# Shaping a Minibinder Against a Bacterial RNA-Binding Protein

The surface covered by the binder lay across a helix and a neighboring loop of the target, a bacterial RNA-binding protein. It combined exposed aliphatic side chains with charged residues and backbone groups available for hydrogen bonding.

Target sequence: MNANFLEGTFQLRSDYIPLCDLLKICDIAETGGEAGLLIIDGEVMVDGEVELRKRAKIRAGQVVSGDGFRIHIAPAP

Starting minibinder, 82 residues: SLQELMVRFARRGVPFLREAKAEGYSNAEIARRIREIISSMVSSPEEARELLELAAFFREVLFGPDATPEQLEFVERMAAAQ

Predicted complex (target, then binder):
């Protein structure tokens, strides 16, 4: 029986999405404030490295991860 | 008071962040050290949140490309306050 671990793909609607918005739309955080706190507290990685900027621009090909989640970023159609 | 807490945090946090930039510390190390500093001086989750936000502001000013001279002076004065 697998542990609760969320892995999925987020398809961009444009060139990028701000990191805090990504966490909110993927339900990793319930609010933008909660998303921001996760980021500045060092709980979120982009391509395996901690990202501390709430509004870091996340682009196609990147992987956003943390405890219990991994989100692969696909380009806009 | 929250003001006094913020000044105490600035006096330790700002010198650390300057060192982190000069020496090229990873974001993981920066986050770990900031958490250690904050936890040593807060008595509530609300205080911890406020100091995390302040640390983020200091980082943006000290690391970012767009800091104004006024922002840099403000950070310096807060870190030097008695």
């Amino acid at each position: 029986m697998n542990a609760n671990f969320l892995e999925g793909t987020f398809q961009l609607r444009s060139d990028y999405i701000p990191l805090c918005d990504l966490l909110k739309i993927c339900d990793i955080a319930e609010t933008g404030g909660e998303a921001g706190l996760l980021i500045i507290d060092g709980e979120v990685m982009v391509d395996g490295e901690v990202e501390l900027r709430k509004r870091a621009k996340i682009r196609a090909g990147q992987v956003v991860s943390g405890d219990g989640f991994r989100i692969h970023i696909a380009p806009a159609p | 008071s929250l003001q006094e807490l913020m000044v105490r945090f600035a006096r330790r946090g700002v010198p650390f962040l300057r060192e982190a930039k000069a020496e090229g510390y990873s974001n993981a190390e920066i986050a770990r050290r900031i958490r250690e500093i904050i936890s040593s001086m807060v008595s509530s989750p609300e205080e911890a949140r406020e100091l995390l936000e302040l640390a983020a502001f200091f980082r943006e000013v000290l690391f970012g490309p767009d800091a104004t001279p006024e922002q840099l002076e403000f950070v310096e004065r807060m870190a030097a306050a008695q």

All structures and binding effects described here were computed, and none was measured.

Initially, binder helix 2 presented Asn27, Ala28 and Ile30 to the target loop around Val50 and Leu52, and Arg35 to target Asp41. Binder helix 3 lay against target Leu37, Ile40 and Asp41 and also reached the loop. Both chains had a leucine at position 52. Each step was compared with the reference, meaning the best design up to that point.

## 1. Arg35Ala/Arg59Gln

Introducing Arg35Ala/Arg59Gln was predicted to lower binding sharply. In the reference, binder Arg35 formed a salt bridge with target Asp41 and hydrogen-bonded to its backbone, while binder Arg59 lay against target Leu52 and bonded to that backbone. The variant could not be placed reliably on the target. Alanine cannot supply arginine's polar contacts, although either mutation could have been responsible.

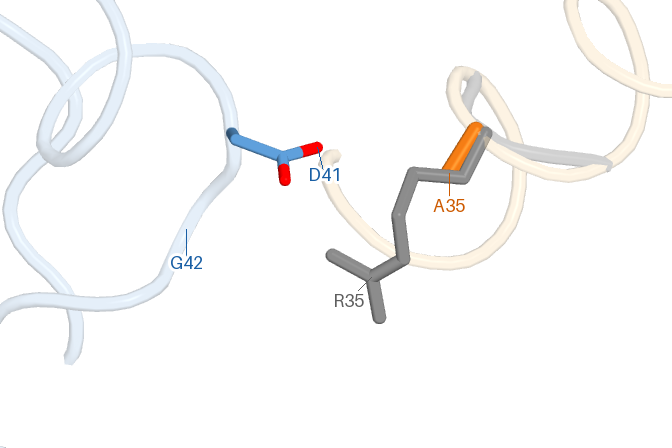
Arg35Ala overlaid on the reference pose near target Asp41 and Gly42, with the old side chain gray, the new one orange and target residues blue. Each close-up shows one of several predicted models, with close polar atoms joined by dashes; the text counts only contacts that most of the models share.

## 2. Asn27Met/Ala28Ser

Variant Asn27Met/Ala28Ser was modelled as a severely compromised binder. Binder Asn27 had hydrogen-bonded to the backbone of target Val50 and touched target Val50 and Leu52, with binder Ala28 also resting on that valine. No dependable complex emerged. Methionine lacks the amide of asparagine, so a lost hydrogen bond was a plausible cause.

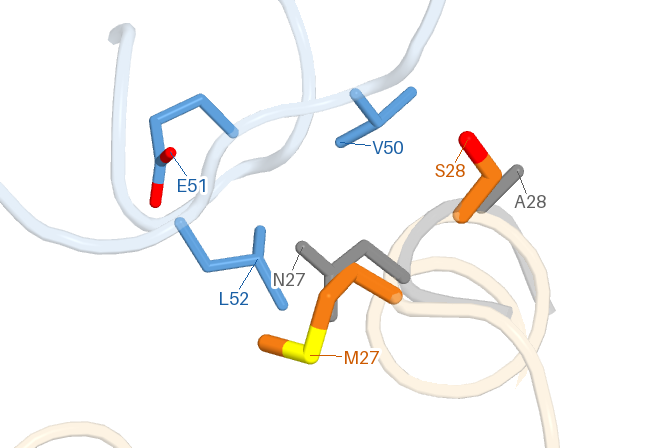
Asn27Met/Ala28Ser overlaid on the reference pose beside target Val50, Glu51 and Leu52.

## 3. Asn27Asp/Arg35Tyr

In predicted binding, Asn27Asp/Arg35Tyr was a large setback from the reference. The original side chains had bonded to the backbones of target Val50 and Asp41, respectively, and without them the binder's placement was uncertain. Aspartate lacks asparagine's donor group and tyrosine lacks arginine's charge, so helix 2 may have been loosened at both sites.

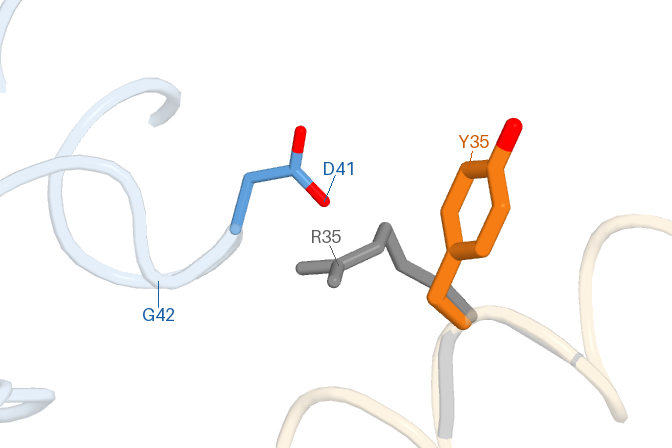
Arg35Tyr superimposed on the reference pose near target Asp41 and Gly42.

## 4. Arg35Met/Arg59Glu

Introducing Arg35Met/Arg59Glu greatly reduced computed binding. The arginines that had engaged target Asp41 and Leu52 were again replaced, and no convincing binding mode remained. Methionine offered length without charge, while glutamate could not donate a hydrogen bond to the target backbone. Either deficit might have mattered.

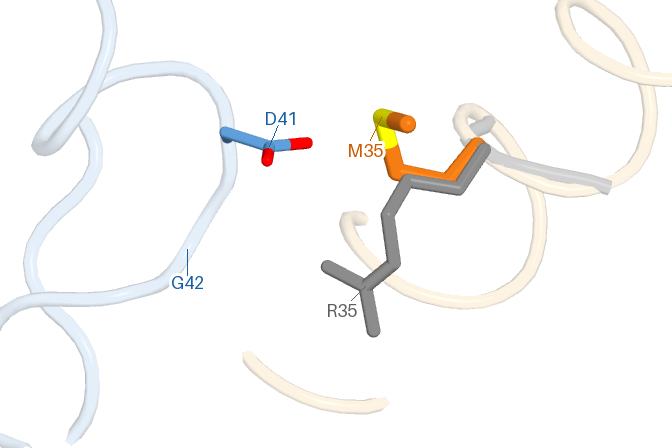
Arg35Met overlaid on the reference pose beside target Asp41 and Gly42.

## 5. Ala31Thr/Ala56Asp

Variant Ala31Thr/Ala56Asp behaved in the prediction as a much poorer binder. Binder Ala31 had only grazed target Asp41, Gly42 and Leu52, whereas binder Ala56 sat against target Ile40. The new contacts could not be established, but pressing a carboxylate against isoleucine would probably carry a desolvation penalty.

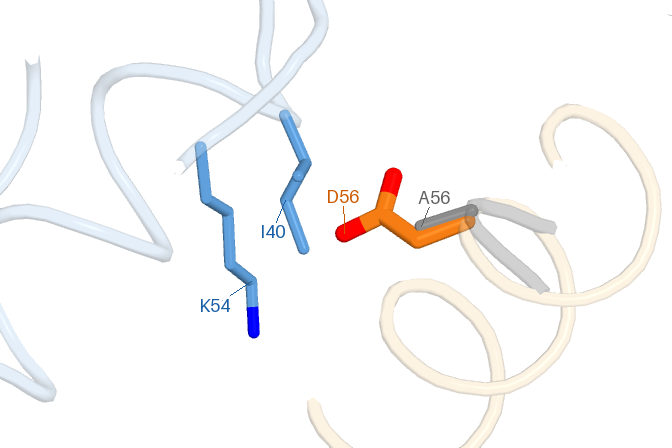
Ala56Asp superimposed on the reference pose near target Ile40 and Lys54.

## 6. Gly13Glu/Ser39Arg

In modelled binding, Gly13Glu/Ser39Arg fell far behind the reference. Neither Gly13 in binder helix 1 nor Ser39 in helix 2 had touched the target consistently, yet the variant had no well-defined position on it. The contacts did not explain this result.

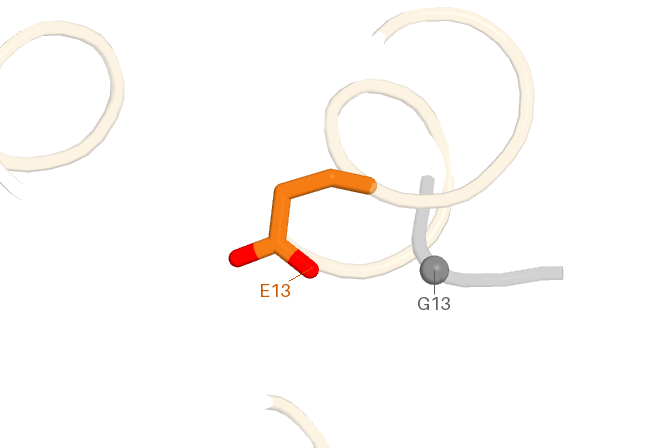
Gly13Glu, with no target residue near enough to be drawn.

## 7. Leu52Phe/Arg59Lys

Introducing Leu52Phe/Arg59Lys was predicted to weaken binding greatly. Binder Leu52 had fitted against target Ile40 and Asp41, and binder Arg59 had bonded to the backbone of target Leu52. No trustworthy arrangement was found for the variant. The rigid ring may have fitted poorly, or lysine may have missed the backbone contact. The starting design remained the reference.

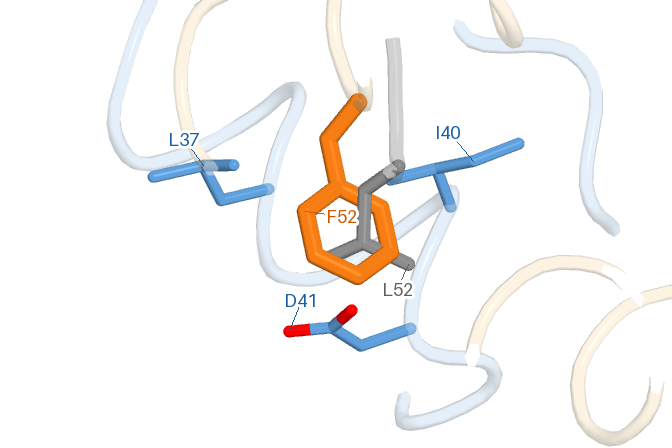
Binder mutation Leu52Phe beside target Leu37, Ile40 and Asp41.

## 8. Arg59Val/Glu60Asp

Variant Arg59Val/Glu60Asp was modelled as an improved binder and became the reference. Binder Val59 gave up arginine's hydrogen bond but nestled among target Ile40, Leu52 and Arg53. Binder Glu60 had made no lasting contact, whereas Asp60 bonded to the backbone of target Lys54 and touched target Arg55.

Elsewhere, binder Leu52 gained contact with target Leu37, binder Phe63 met target Arg53, and binder Asp66 formed a salt bridge with target Lys57. Target Asp41 lost its salt bridge to binder Arg35 and its contact with binder Leu52, and binder Glu53 left target Ile40. Nonpolar packing and a broader hold on the loop probably outweighed these losses, although neither mutation could be credited alone.

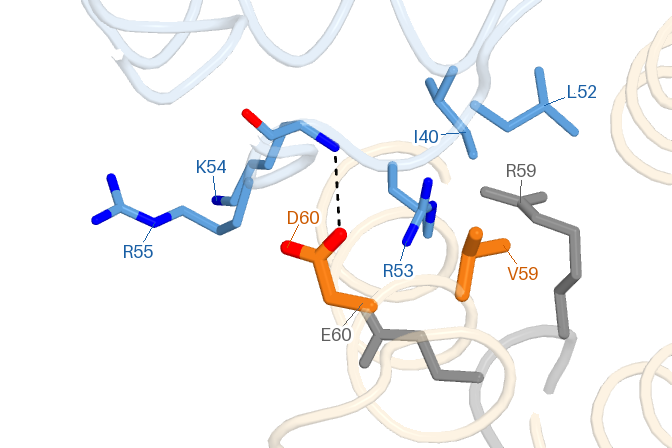
Arg59Val/Glu60Asp with target Ile40, Leu52, Arg53, Lys54 and Arg55.

## 9. Gly64Leu/Ala79Gly

In predicted binding, Gly64Leu/Ala79Gly was a large improvement over the reference. Gly64, in a binder loop, had merely brushed target Arg53, but Leu64 lay against both Arg53 and Arg55 of the target. The salt bridge from binder Asp66 to target Lys57 disappeared, and position 79 in binder helix 4 had no persistent target contact before or after.

The methylene groups of arginine offer a nonpolar surface suited to leucine. That packing was the likelier source of the gain, though it was not tested separately. Both mutations were carried into the new reference.

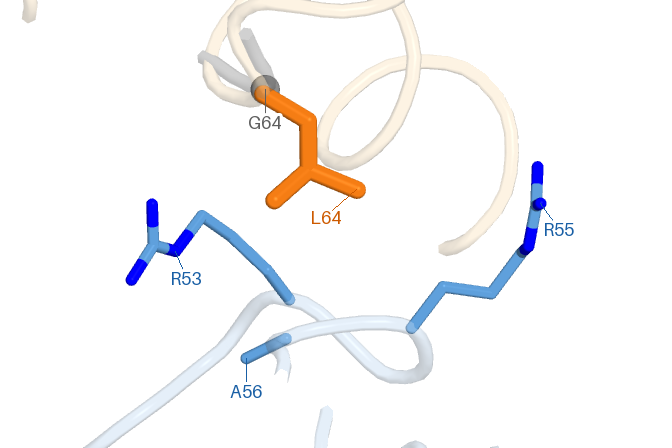
Gly64Leu beside target Arg53, Arg55 and Ala56.

## 10. Ala28Glu/Ser40Glu

Introducing Ala28Glu/Ser40Glu left predicted binding about the same. Binder Glu28 leaned on target Val50, which alanine had scarcely reached in this reference, while binder position 40 remained without a regular partner. The added contact apparently brought little, and neither mutation was kept.

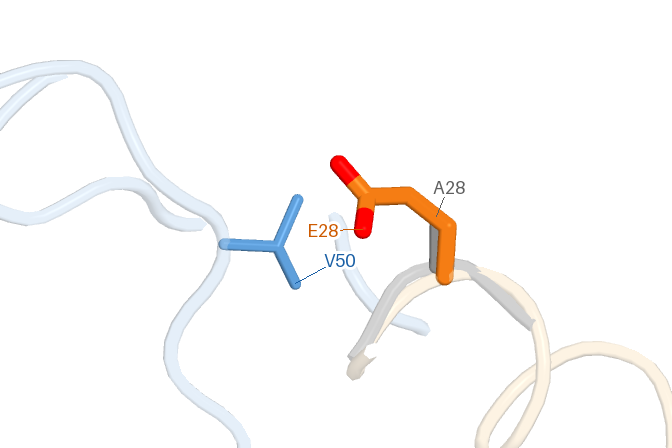
Ala28Glu next to target Val50.

## 11. Ala31Leu/Leu52Phe

Variant Ala31Leu/Leu52Phe behaved in the model as a much weaker binder. Binder Ala31 had rested on target Leu52, but Leu31 met target Asp41 instead. Binder Phe52 retained leucine's contact with target Ile40 but lost target Leu37. Packing also vanished between binder Asn27 and target Val50, and between binder Ile34 and target Ile40. The larger side chains may have wedged the surfaces apart.

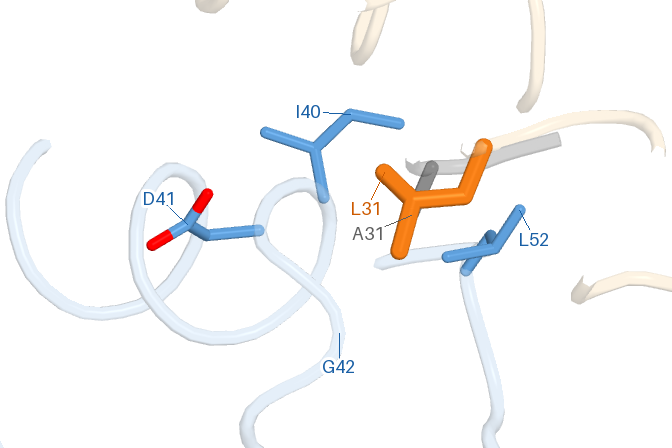
Ala31Leu among target Ile40, Asp41, Gly42 and Leu52.

## 12. Arg8Glu/Asp60Glu

In computed binding, Arg8Glu/Asp60Glu was a major loss relative to the reference. Binder Asp60 had touched target Arg53, Lys54 and Arg55 and bonded to the backbones of the latter pair. Glu60 kept those bonds but lost target Arg53, while binder Ile34 and Leu52 parted from target Ile40 and Leu37, respectively. The extra methylene may have displaced the binder. Position 8 in binder helix 1 made no stable target contact, but its charge reversal could have acted indirectly.

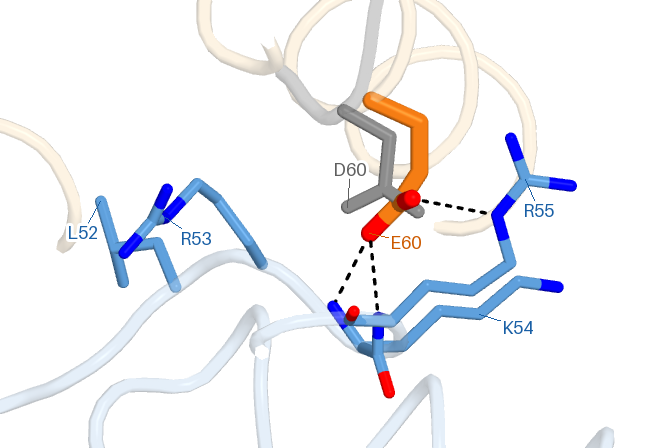
Asp60Glu with target Leu52, Arg53, Lys54 and Arg55.

## 13. Arg35Lys/Phe63Val

Introducing Arg35Lys/Phe63Val lowered predicted binding steeply. In this reference, binder Arg35 again had both its salt bridge and its backbone bond to target Asp41, and binder Phe63 lay against target Arg53. The variant's position was unresolved. Lysine preserved the charge but perhaps lacked the reach, and valine may have been too small to replace the ring.

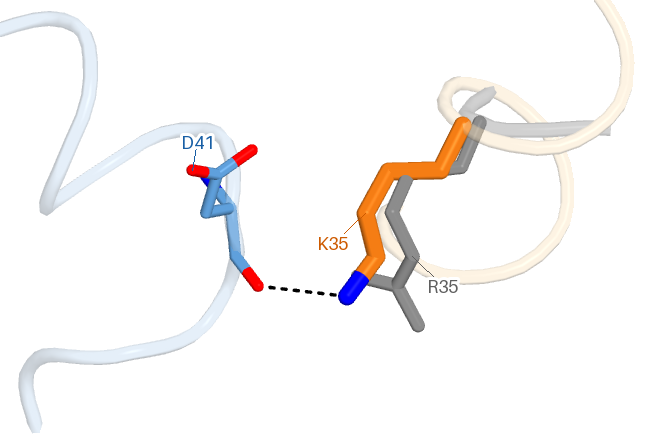
Arg35Lys beside target Asp41.

## 14. Ala56Val/Leu64Phe

Variant Ala56Val/Leu64Phe was modelled as a badly impaired binder. Binder Val56 touched target Gly36 and Lys54 in addition to Ile40, and binder Phe64 retained target Arg53 and Arg55. Binder Asp60 and Asp66 gained salt bridges to target Arg55, but Asp60 lost its packing against target Arg53 and its bonds to the backbones of target Lys54 and Arg55. Added bulk probably shifted the aspartate, and the new charge pairs apparently did not compensate.

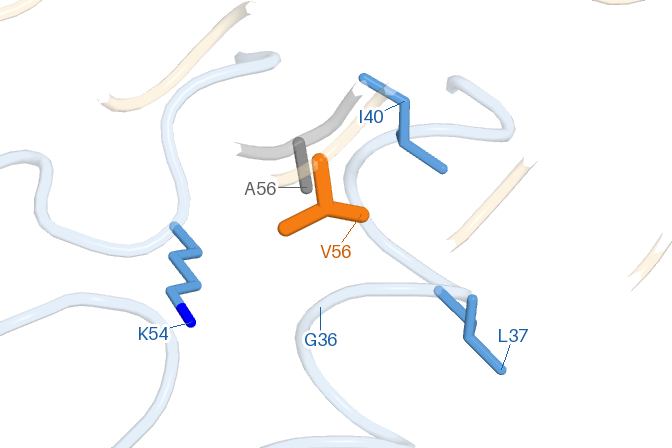
Ala56Val among target Gly36, Leu37, Ile40 and Lys54.

## 15. Leu52Trp/Asp60Glu

In expected binding, Leu52Trp/Asp60Glu fell far short of the reference. Binder Leu52 had spanned target Leu37 and Ile40, and binder Asp60 had held the target loop from Arg53 to Arg55. No reliable complex was obtained. As in steps 7, 11 and 12, enlargement at these positions accompanied a loss, suggesting limited room.

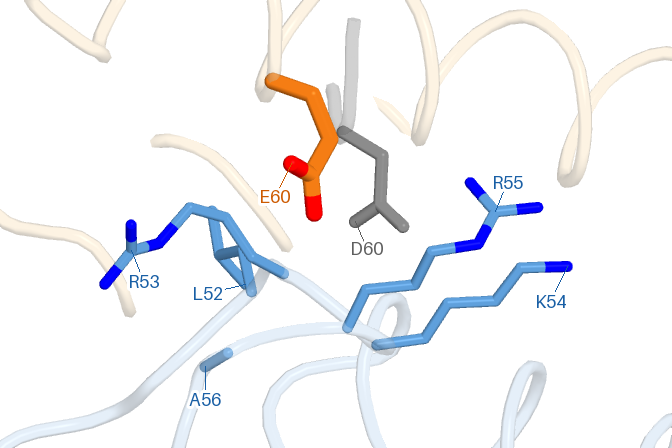
Asp60Glu beside target Leu52, Arg53, Lys54, Arg55 and Ala56.

## 16. Arg49Tyr/Val59Gln

Introducing Arg49Tyr/Val59Gln was predicted to reduce binding severely. Binder Arg49 had lain against target Leu37, and binder Val59 against target Ile40, Leu52 and Arg53. The variant could not be positioned with confidence. A polar amide may have suited valine's largely nonpolar site poorly, though tyrosine could also have interfered. The reference was retained.

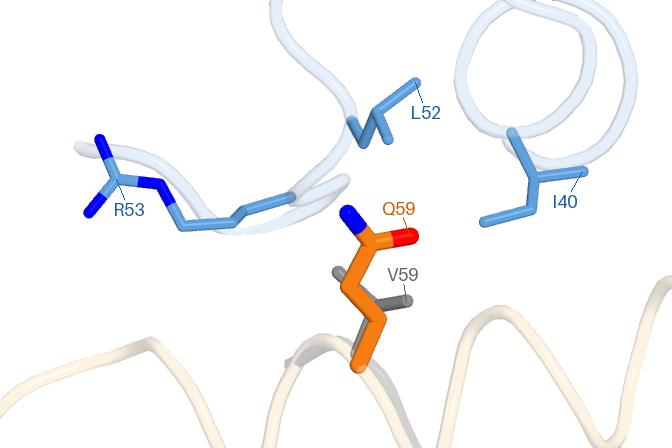
Val59Gln overlaid on the reference pose near target Ile40, Leu52 and Arg53.

## The resulting design

The best design arose in step 9 and carried Arg59Val/Glu60Asp/Gly64Leu/Ala79Gly. It was predicted to bind far better than the start, with a confidently modelled interface.

Final sequence: SLQELMVRFARRGVPFLREAKAEGYSNAEIARRIREIISSMVSSPEEARELLELAAFFVDVLFLPDATPEQLEFVERMGAAQ

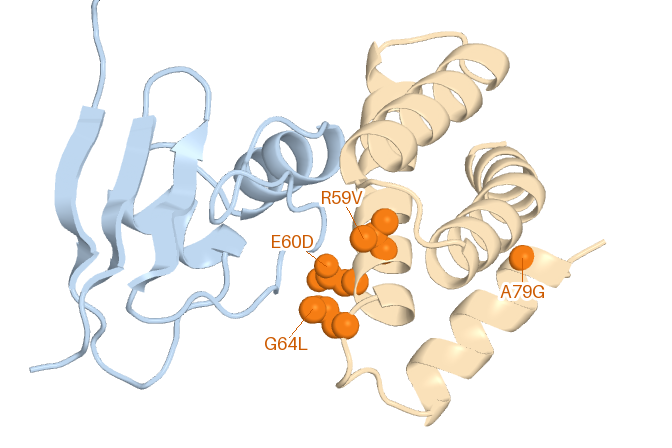
The whole final complex, with the target pale blue, the binder pale orange and side chains that differ from the start as orange spheres.

## What this target wants from a binder

The predictions favored a close fit to the target loop from Leu52 to Arg55. On the binder, this meant a compact hydrophobic Val59 between the target's helix and loop, a short Asp60 accepting backbone hydrogen bonds, and Phe63 and Leu64 packing against the loop's arginines.

The favored design also kept binder Asn27 and Arg35 as hydrogen-bonding anchors to target Val50 and Asp41. Binder Ile30 and Ala31 covered target Leu52, binder Ile34, Leu52, Ala55 and Ala56 surrounded target Ile40, and binder Arg49 and Leu52 met target Leu37.

The predictions disfavored variants that replaced those anchors, enlarged binder Ala31 or Ala56, put aromatic rings at binder positions 52 or 64, shrank Phe63, made Val59 polar or lengthened Asp60. Because mutations came in pairs, each preference remained an inference. Together they pointed to side chains sized to preserve both nonpolar packing and hydrogen bonds to the target backbone.